The target is an Rrf2 family transcriptional regulator from a Chloroflexota bacterium.

Target sequence: MLSRRADYGVRAMLDVALQSPTNRLVVAEIAERQSIPAHFLAKIVPRLARAGLLQTSLGASGGVTLAVPADQITLLQIIEAIDGPLTLNLCSIDPIQCHQSKDCVLLDVWCNAQTKLNETLAQTRLVDLVAHQRRVASENKS

Starting nanobody, numbered sequentially along the chain: QVQLQESGGGLVQAGGSLRLSCAASGNTFSINVLGWYRQAPGKEREFVAAISRAGRLFYADSVKGRFTISRDNAKNTVYLQMNSLKPEDTAVYYCASGGLGYWGQGTQVTVSS

Folding the sequences together gives this model.
Amino acid sequence: MLSRRADYGVRAMLDVALQSPTNRLVVAEIAERQSIPAHFLAKIVPRLARAGLLQTSLGASGGVTLAVPADQITLLQIIEAIDGPLTLNLCSIDPIQCHQSKDCVLLDVWCNAQTKLNETLAQTRLVDLVAHQRRVASENKS
Amino acid sequence: QVQLQESGGGLVQAGGSLRLSCAASGNTFSINVLGWYRQAPGKEREFVAAISRAGRLFYADSVKGRFTISRDNAKNTVYLQMNSLKPEDTAVYYCASGGLGYWGQGTQVTVSS
């Protein structure tokens, strides 16, 4: 269920983390490296910045950087910055409605599935994705 | 250009509390996320906590539940409430903009056993 925007957001964050910590990156260069349409990325970066995951600066030394270290950023945070809260069902949006419905058995299934999905995405840190990408690159010996 | 000024450091016994403040001045509208890093003697600088202008919170695992970061956007000031302090919290605490490269001069926090 990841949107194309969320996929591009994850790829952009990964690119910034791979080039960090010493470089402020130009958005156009991120788009080129990650094969992201430039106009699409121009809309994604402000969402990531508003969520506190990227910081932007102006001027000759301008660009984007991580706002906090990569080990403080989760895959769930990136996805939710782009697409909003990741929800499967009304119950996941409003837990009170789940407990008040005669169909609570099915809603319990959705709430449990939502919890497991959120746990999986929250356990995946940006730093882990960076380490994995570097291992894949090393094994390919490109 | 941005200047960051920390205050509130000092000596405290284990189990005690301190509140750090970081006042930002200058061209501060470009800074969304401000936070705290710390460096103990002989160790690398490590992340402690950060807060965005909109109130999104980030905490290192080692301080969750003990430290609370907050922000007063009108005063361009970020606060770190440090409770249940341990000797391992002893360090120089720096206010910082993260990746933007703005750092304060630091304030010493010493926790005695």
């Amino acid at each position: 269920m990841l949107s194309r925007r969320a996929d591009y957001g994850v790829r952009a964050m990964l690119d910034v983390a791979l080039q960090s910590p010493t470089n402020r990156l130009v958005v156009a260069e991120i788009a080129e490296r990650q094969s992201i349409p430039a106009h699409f990325l121009a809309k994604i970066v402000p969402r990531l910045a508003r969520a506190g995951l990227l910081q932007t600066s102006l001027g000759a030394s301008g660009g984007v950087t991580l706002a906090v270290p990569a080990d403080q950023i989760t895959l769930l945070q990136i996805i939710e910055a782009i697409d909003g809260p990741l929800t499967l069902n009304l119950c996941s949006i409003d837990p009170i409605q789940c407990h008040q419905s005669k169909d609570c058995v099915l809603l319990d299934v959705w709430c449990n599935a939502q919890t497991k999905l959120n746990e999986t995405l929250a356990q995946t840190r940006l730093v882990d994705l960076v380490a994995h990408q570097r291992r894949v690159a090393s094994e390919n010996k490109s | 250009q941005v200047q960051l000024q920390e205050s509130g450091g000092g000596l405290v016994q284990a189990g005690g509390s301190l509140r750090l403040s970081c006042a930002a001045s200058g061209n501060t509208f470009s800074i969304n996320v401000l936070g705290w890093y710390r460096q103990a003697p002989g160790k690398e600088r490590e992340f402690v906590a950060a807060i965005s202008r909109a109130g999104r919170l980030f905490y290192a695992d080692s301080v969750k539940g003990r430290f609370t970061i907050s922000r007063d956007n009108a005063k361009n000031t970020v606060y770190l409430q440090m409770n249940s302090l341990k000797p391992e919290d002893t360090a120089v605490y720096y206010c910082a903009s993260g990746g933007l490269g703005y750092w304060g001069q630091g304030t010493q926090v010493t926790v005695s056993s």

All structures here are computed, and every statement about binding rests on a prediction of the interface, not on a measurement.

The first trial combines Ser52Ala in the binder's CDR2 with Ser97Asn in CDR3, and predicted affinity increases. Ser97 only grazes the target's Gln55, whereas the longer Asn97 hydrogen-bonds to it. Ala52, like the serine, makes little contact. In CDR1, Ser30 and Asn32 gain contacts with that same glutamine while Val33 loses its own. The mutations cannot be credited separately, and both carry forward.

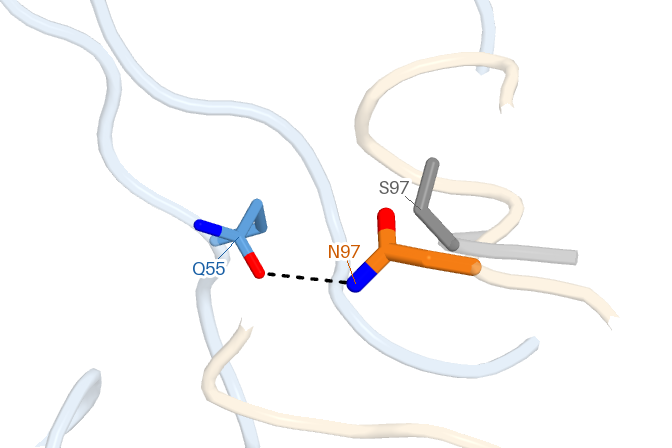
Ser97Asn beside target Gln55, with the old side chain gray, the new one orange and the target blue. In every panel, a dashed line is a polar contact in that particular model; the text follows the consensus of the predictions, so the two can differ.

Next comes Phe58Tyr in CDR2, which gives a far poorer predicted binder. The phenylalanine rests against the target's Gly52, Leu53 and Val68, but with tyrosine the model cannot place the binder reliably. The only addition is a hydroxyl, which suggests that this largely nonpolar patch is particular about shape and polarity.

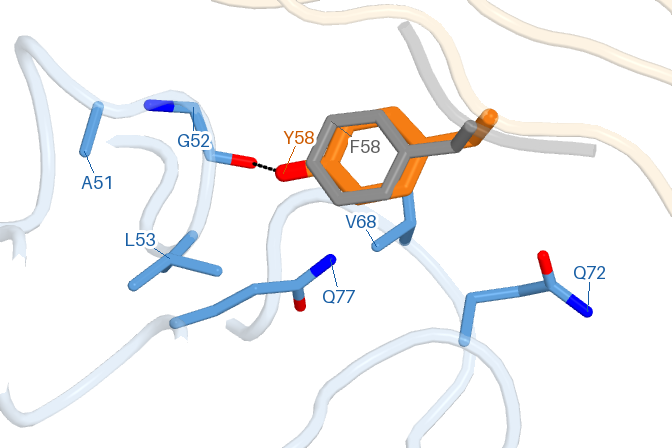
Phe58Tyr with target Gly52, Leu53 and Val68.

With Phe58Trp and Tyr59Arg, both in CDR2, the modelled interface deteriorates sharply. The binder docks differently: Trp58 lies against target Pro95, away from the phenylalanine's patch, and Arg59 finds no lasting partner where Tyr59 brushed target Gln72. The larger ring may not fit the original site, though either mutation could be responsible.

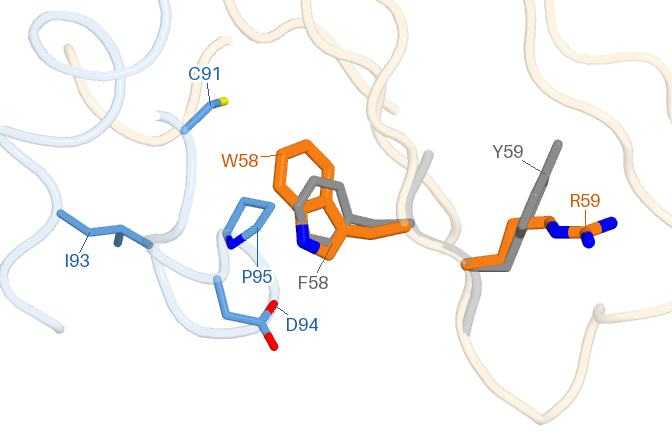
Phe58Trp and Tyr59Arg near target Cys91, Ile93, Asp94 and Pro95, with the old binder overlaid on the new pose.

Pairing Asn32Trp in CDR1 with Phe58Leu makes the modelled interaction much weaker. Asn32 hydrogen-bonds to the backbone of target Leu54 and also engages Gln55, a role that a bulky indole is unlikely to fill. Leucine meanwhile removes the ring at 58. No dependable pose emerges, so the two effects cannot be separated.

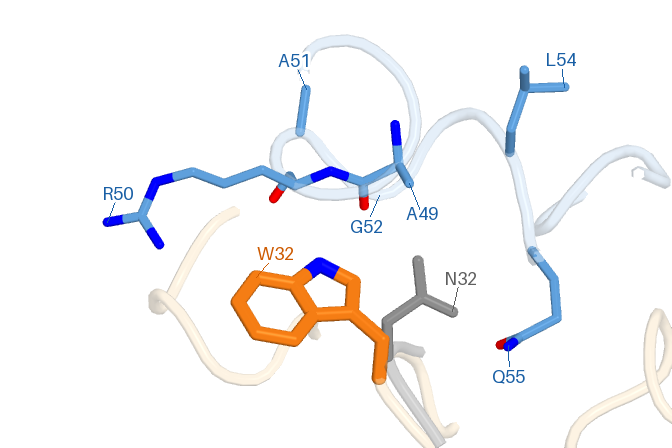
Asn32Trp with target Ala49, Leu54 and Gln55, overlaid on the earlier design's pose.

For Tyr59Phe together with Leu100Tyr in CDR3, predicted affinity is far lower. Position 59 skims target Gln72 as before. However, Leu100's packing against target Gln55 gives way to a faint contact between Tyr100 and target Thr65, and the binder's Asn97 loses its hydrogen bond. The contacts point toward position 100 without proving it.

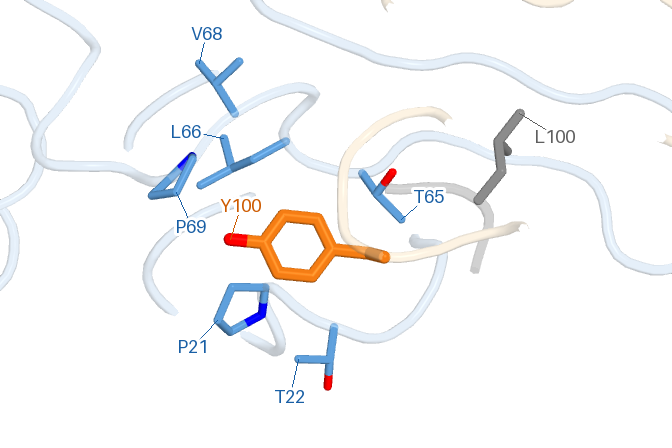
Leu100Tyr near target Thr65 and Leu66, with the old binder overlaid on the new pose.

The sixth trial joins Ala54Val in CDR2 to the reversion Asn97Ser, and predicted affinity decreases steeply. Valine leans on target Arg50 just as alanine does, but the shorter Ser97 no longer hydrogen-bonds to target Gln55. This fits a useful role for Asn97, although the bulkier valine may also cost something.

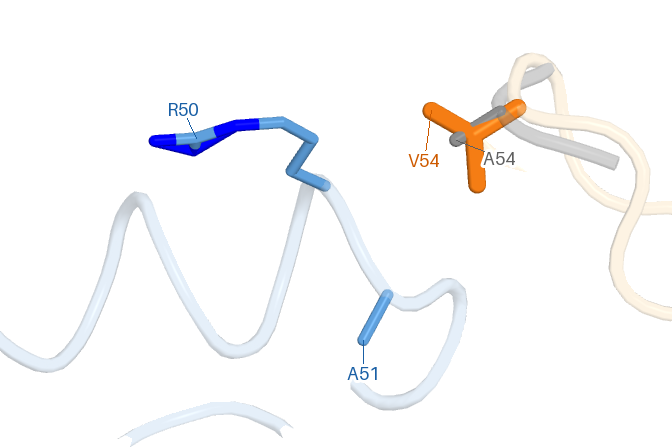
Ala54Val with target Arg50 and Ala51.

Ile31Trp in CDR1, combined with Phe58Leu, yields a much poorer predicted binder. Ile31 has only marginal contact with target Gln55, while Phe58 covers the nonpolar patch. The variant has no trustworthy pose, and with the phenylalanine also gone we learn little about tryptophan at 31.

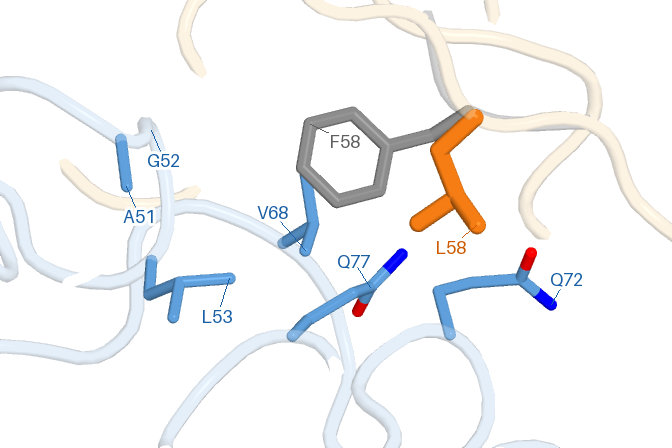
Phe58Leu with target Gly52, Leu53 and Val68, overlaid on the earlier design's pose.

Gly99Ser changes CDR3 alone, and the modelled interaction gets weaker. The glycine's backbone hydrogen-bonds to target Thr65. Serine instead hydrogen-bonds to target Arg24 and the Leu66 backbone and lies against Gln55, while the binder's Asn32 switches from the target's Leu54 backbone to that of Thr56. These contacts do not explain the decline; perhaps the loop needs a conformation that comes easily only to glycine.

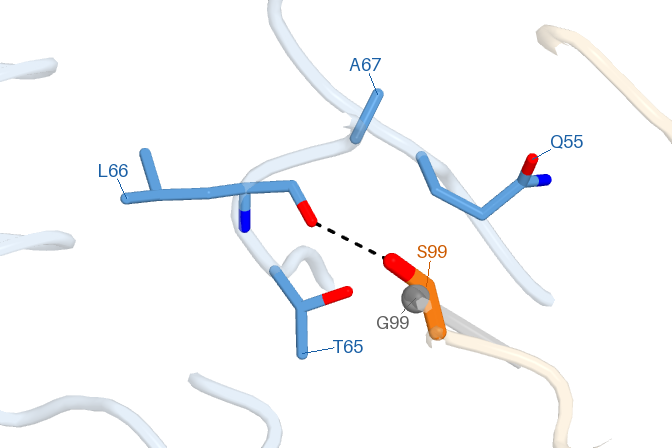
Gly99Ser with target Gln55, Thr65 and Leu66.

When Ala52Asp and Phe58Asn enter CDR2 together, predicted affinity is much lower. The alanine sits lightly beside target Ala51 and Gly52, and the phenylalanine covers the adjoining patch. Charged and polar groups would be costly to bury there without partners, but the model offers no reliable pose in which to check this.

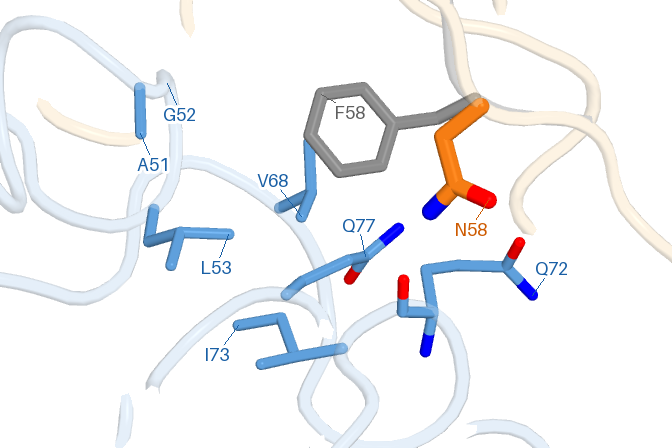
Phe58Asn with target Gly52, Leu53 and Val68, overlaid on the earlier design's pose.

The tenth trial introduces Ser30Asn in CDR1 and Gly98Leu in CDR3, and the modelled interface improves. Asn30 keeps the serine's backbone hydrogen bond to target Gln55 and adds one to the backbone of target Thr56. Gly98 has no consistent contact, whereas Leu98 settles against the target's Ala67, Val68 and Pro69, a nonpolar loop well suited to an aliphatic side chain. The binder's Asn32 gives up its contacts with target Leu54 and Gln55. Either mutation may drive the gain, and both join the best design so far.

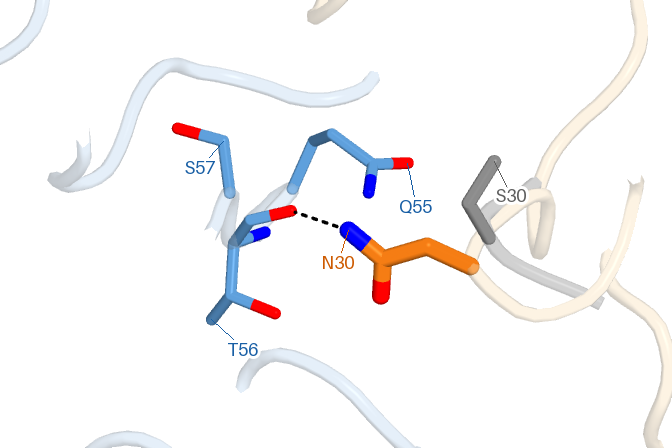
Ser30Asn with target Gln55, Thr56 and Ser57.

On this background, Phe58Leu by itself is a far poorer predicted binder. The ring now contacts target Leu53, Val68 and Gln72, and with leucine the model finds no convincing pose. Hydrophobicity alone is apparently insufficient. This mutation could also account for the earlier losses in which it took part.

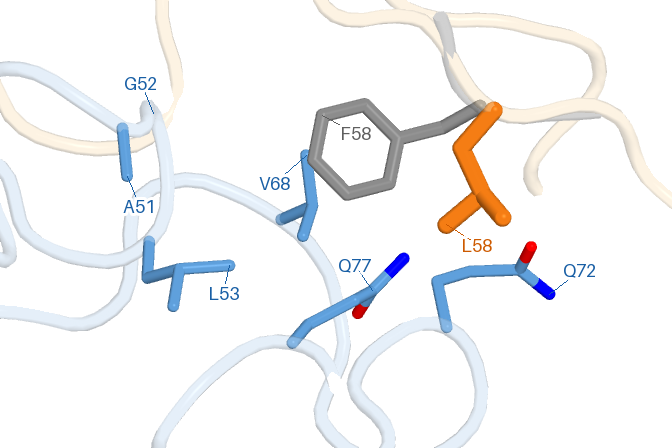
Phe58Leu with target Leu53, Val68 and Gln72, overlaid on the earlier design's pose.

Phe58Ile follows, and predicted affinity decreases greatly. Again the binder cannot be placed with confidence. Isoleucine is branched and shorter than phenylalanine, so it probably cannot span target Leu53, Val68 and Gln72 as a flat ring does.

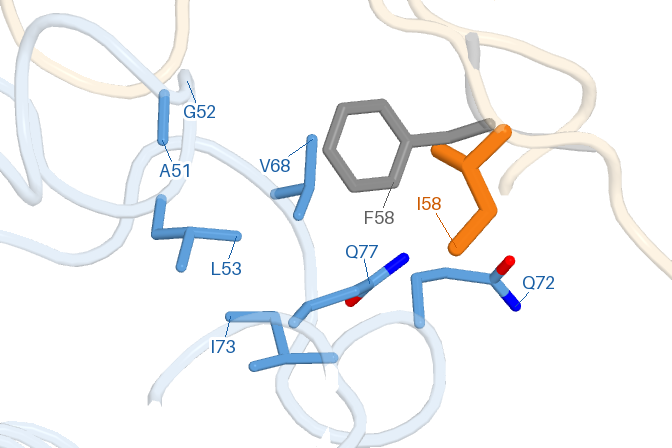
Phe58Ile with target Leu53, Val68 and Gln72, overlaid on the earlier design's pose.

With Phe58Ile and Leu100Ser together, the modelled interaction gets far weaker. Besides the ring, this removes a leucine that lies against target Gln55 and Ser57 and hydrogen-bonds through its backbone to target Arg24. The pose is uncertain, and since Phe58Ile does that alone, the serine's effect is hidden.

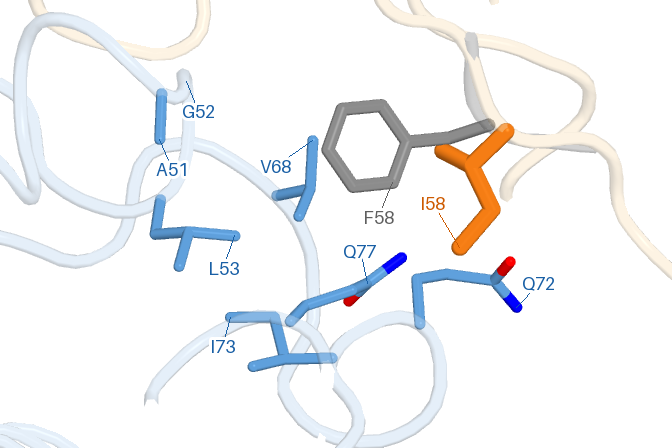
Phe58Ile with target Leu53, Val68 and Gln72, overlaid on the earlier design's pose.

The next trial isolates Leu100Ser, and the modelled interface deteriorates severely. No reliable pose survives. Serine could in principle keep a backbone hydrogen bond, so the likelier loss is the leucine's packing against target Gln55 and Ser57. Taken with the tyrosine variant, this suggests a site suited to a medium-sized aliphatic group.

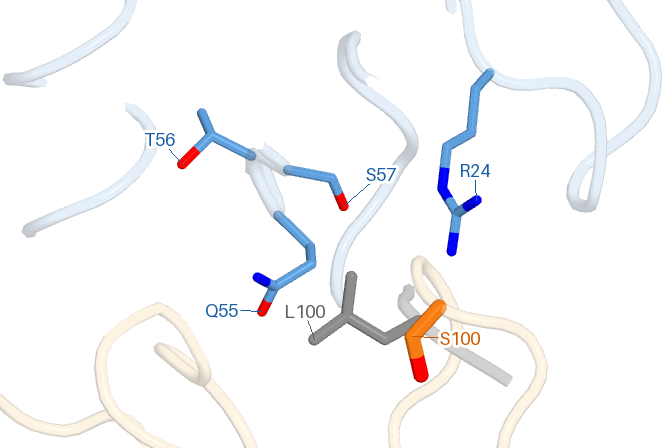
Leu100Ser with target Arg24, Gln55 and Ser57.

Combining Ala52Gln with Phe58Ile leaves predicted affinity far lower. A long polar side chain replaces an alanine that just reaches target Gly52, and the ring is lost from its patch. The model settles on no credible pose, but Phe58Ile suffices for that, so glutamine cannot be judged.

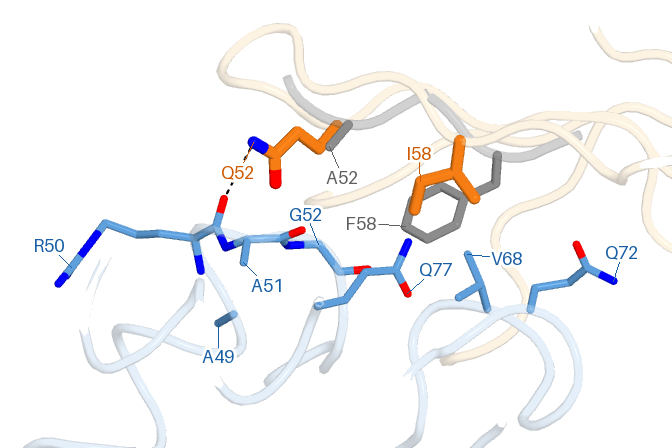
Phe58Ile and Ala52Gln with target Ala51, Gly52, Val68 and Gln72.

Arg56Tyr in CDR2 produces a better predicted binder. The arginine hydrogen-bonds to the backbone of target Ala51. Tyrosine instead lies against the target's helical Arg50 and Ala51 and hydrogen-bonds to Arg50. The binder's Ala54 also gains contact with that arginine, and Phe58 with target Gly52 and Gln77. A neutral ring with a hydroxyl plausibly suits the target arginine better than another positive charge does. This becomes the best design so far.

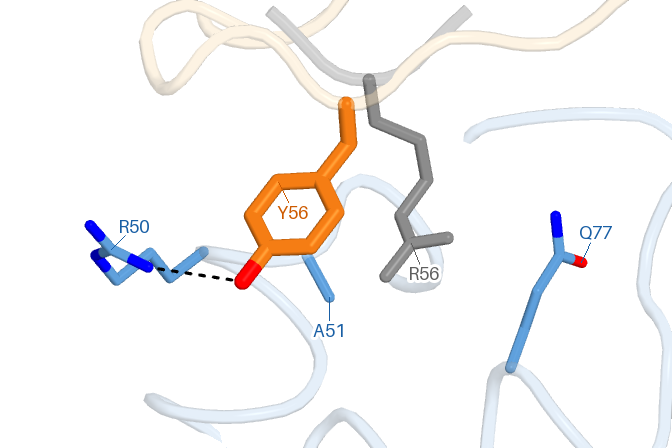
Arg56Tyr with target Arg50, Ala51 and Gln77.

With Leu98Phe and Gly99Met in CDR3, predicted affinity decreases markedly. Phe98 fails to keep the leucine's hold on target Ala67, Val68 and Pro69. Met99 contacts target Pro21, Leu66 and Ala67 in place of the glycine's hydrogen bond to Thr65, and the binder's framework Tyr37 loses target Pro69. The added bulk seems to displace the loop, though neither mutation is isolated.

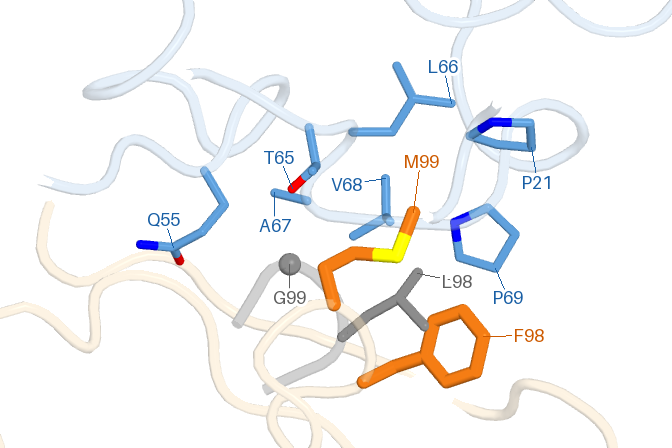
Leu98Phe and Gly99Met with target Thr65, Ala67, Val68 and Pro69.

Asn32Glu in CDR1 and Leu57Thr in CDR2 leave predicted affinity about the same. Asn32's hydrogen bond to the backbone of target Ala49 is exchanged for packing against that residue and a bond from Glu32's backbone to target Gln55. Position 57 only grazes target Gln77 either way. The changes may be neutral or may offset each other, and neither is kept.

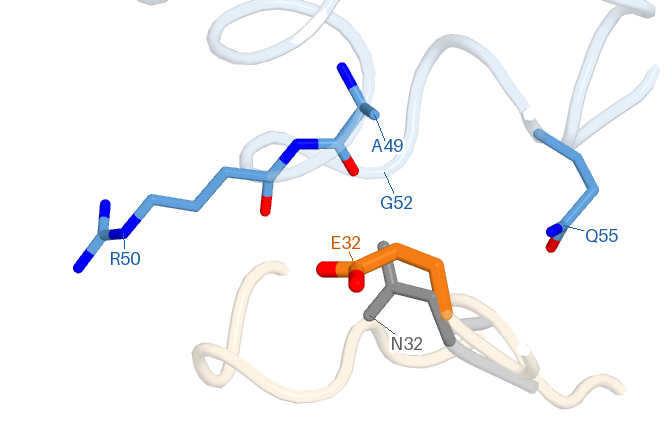
Asn32Glu with target Ala49, Arg50 and Gln55.

The best design overall carries Ser30Asn, Ser52Ala, Arg56Tyr, Ser97Asn and Gly98Leu. It is a far better predicted binder than the starting nanobody, and its interface is modelled with confidence.

Final sequence: QVQLQESGGGLVQAGGSLRLSCAASGNTFNINVLGWYRQAPGKEREFVAAIARAGYLFYADSVKGRFTISRDNAKNTVYLQMNSLKPEDTAVYYCANLGLGYWGQGTQVTVSS

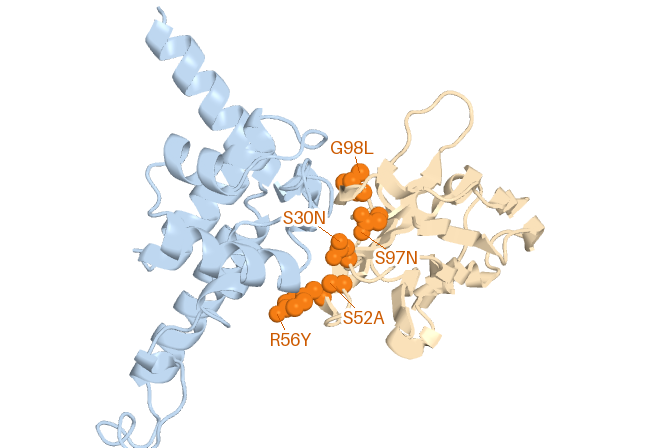
The final complex, with the target pale blue, the binder pale orange and the side chains that differ from the start as orange spheres.

For this target, the predictions favor phenylalanine at binder position 58, covering the target's Gly52, Leu53 and Val68. They also favor leucine at 98 against the target's Ala67 to Pro69 loop, which the binder's Val33, Tyr37 and Phe47 help to cover, although Leu98 is only introduced as part of a pair. Around target Gln55, the preferred arrangement has Asn97 and the backbone of Asn30 making hydrogen bonds, Leu100 supplying packing, and Gly99 bonding to nearby target Thr65. Tyrosine at binder position 56 suits the target's Arg50 and Ala51.

The predictions argue against replacing the binder's Phe58, even with tyrosine, leucine or isoleucine, against shrinking Leu100 to serine, and against giving Gly99 a side chain. Larger aromatic rings at 98 and 100 also look unfavorable, though that evidence comes from paired mutations.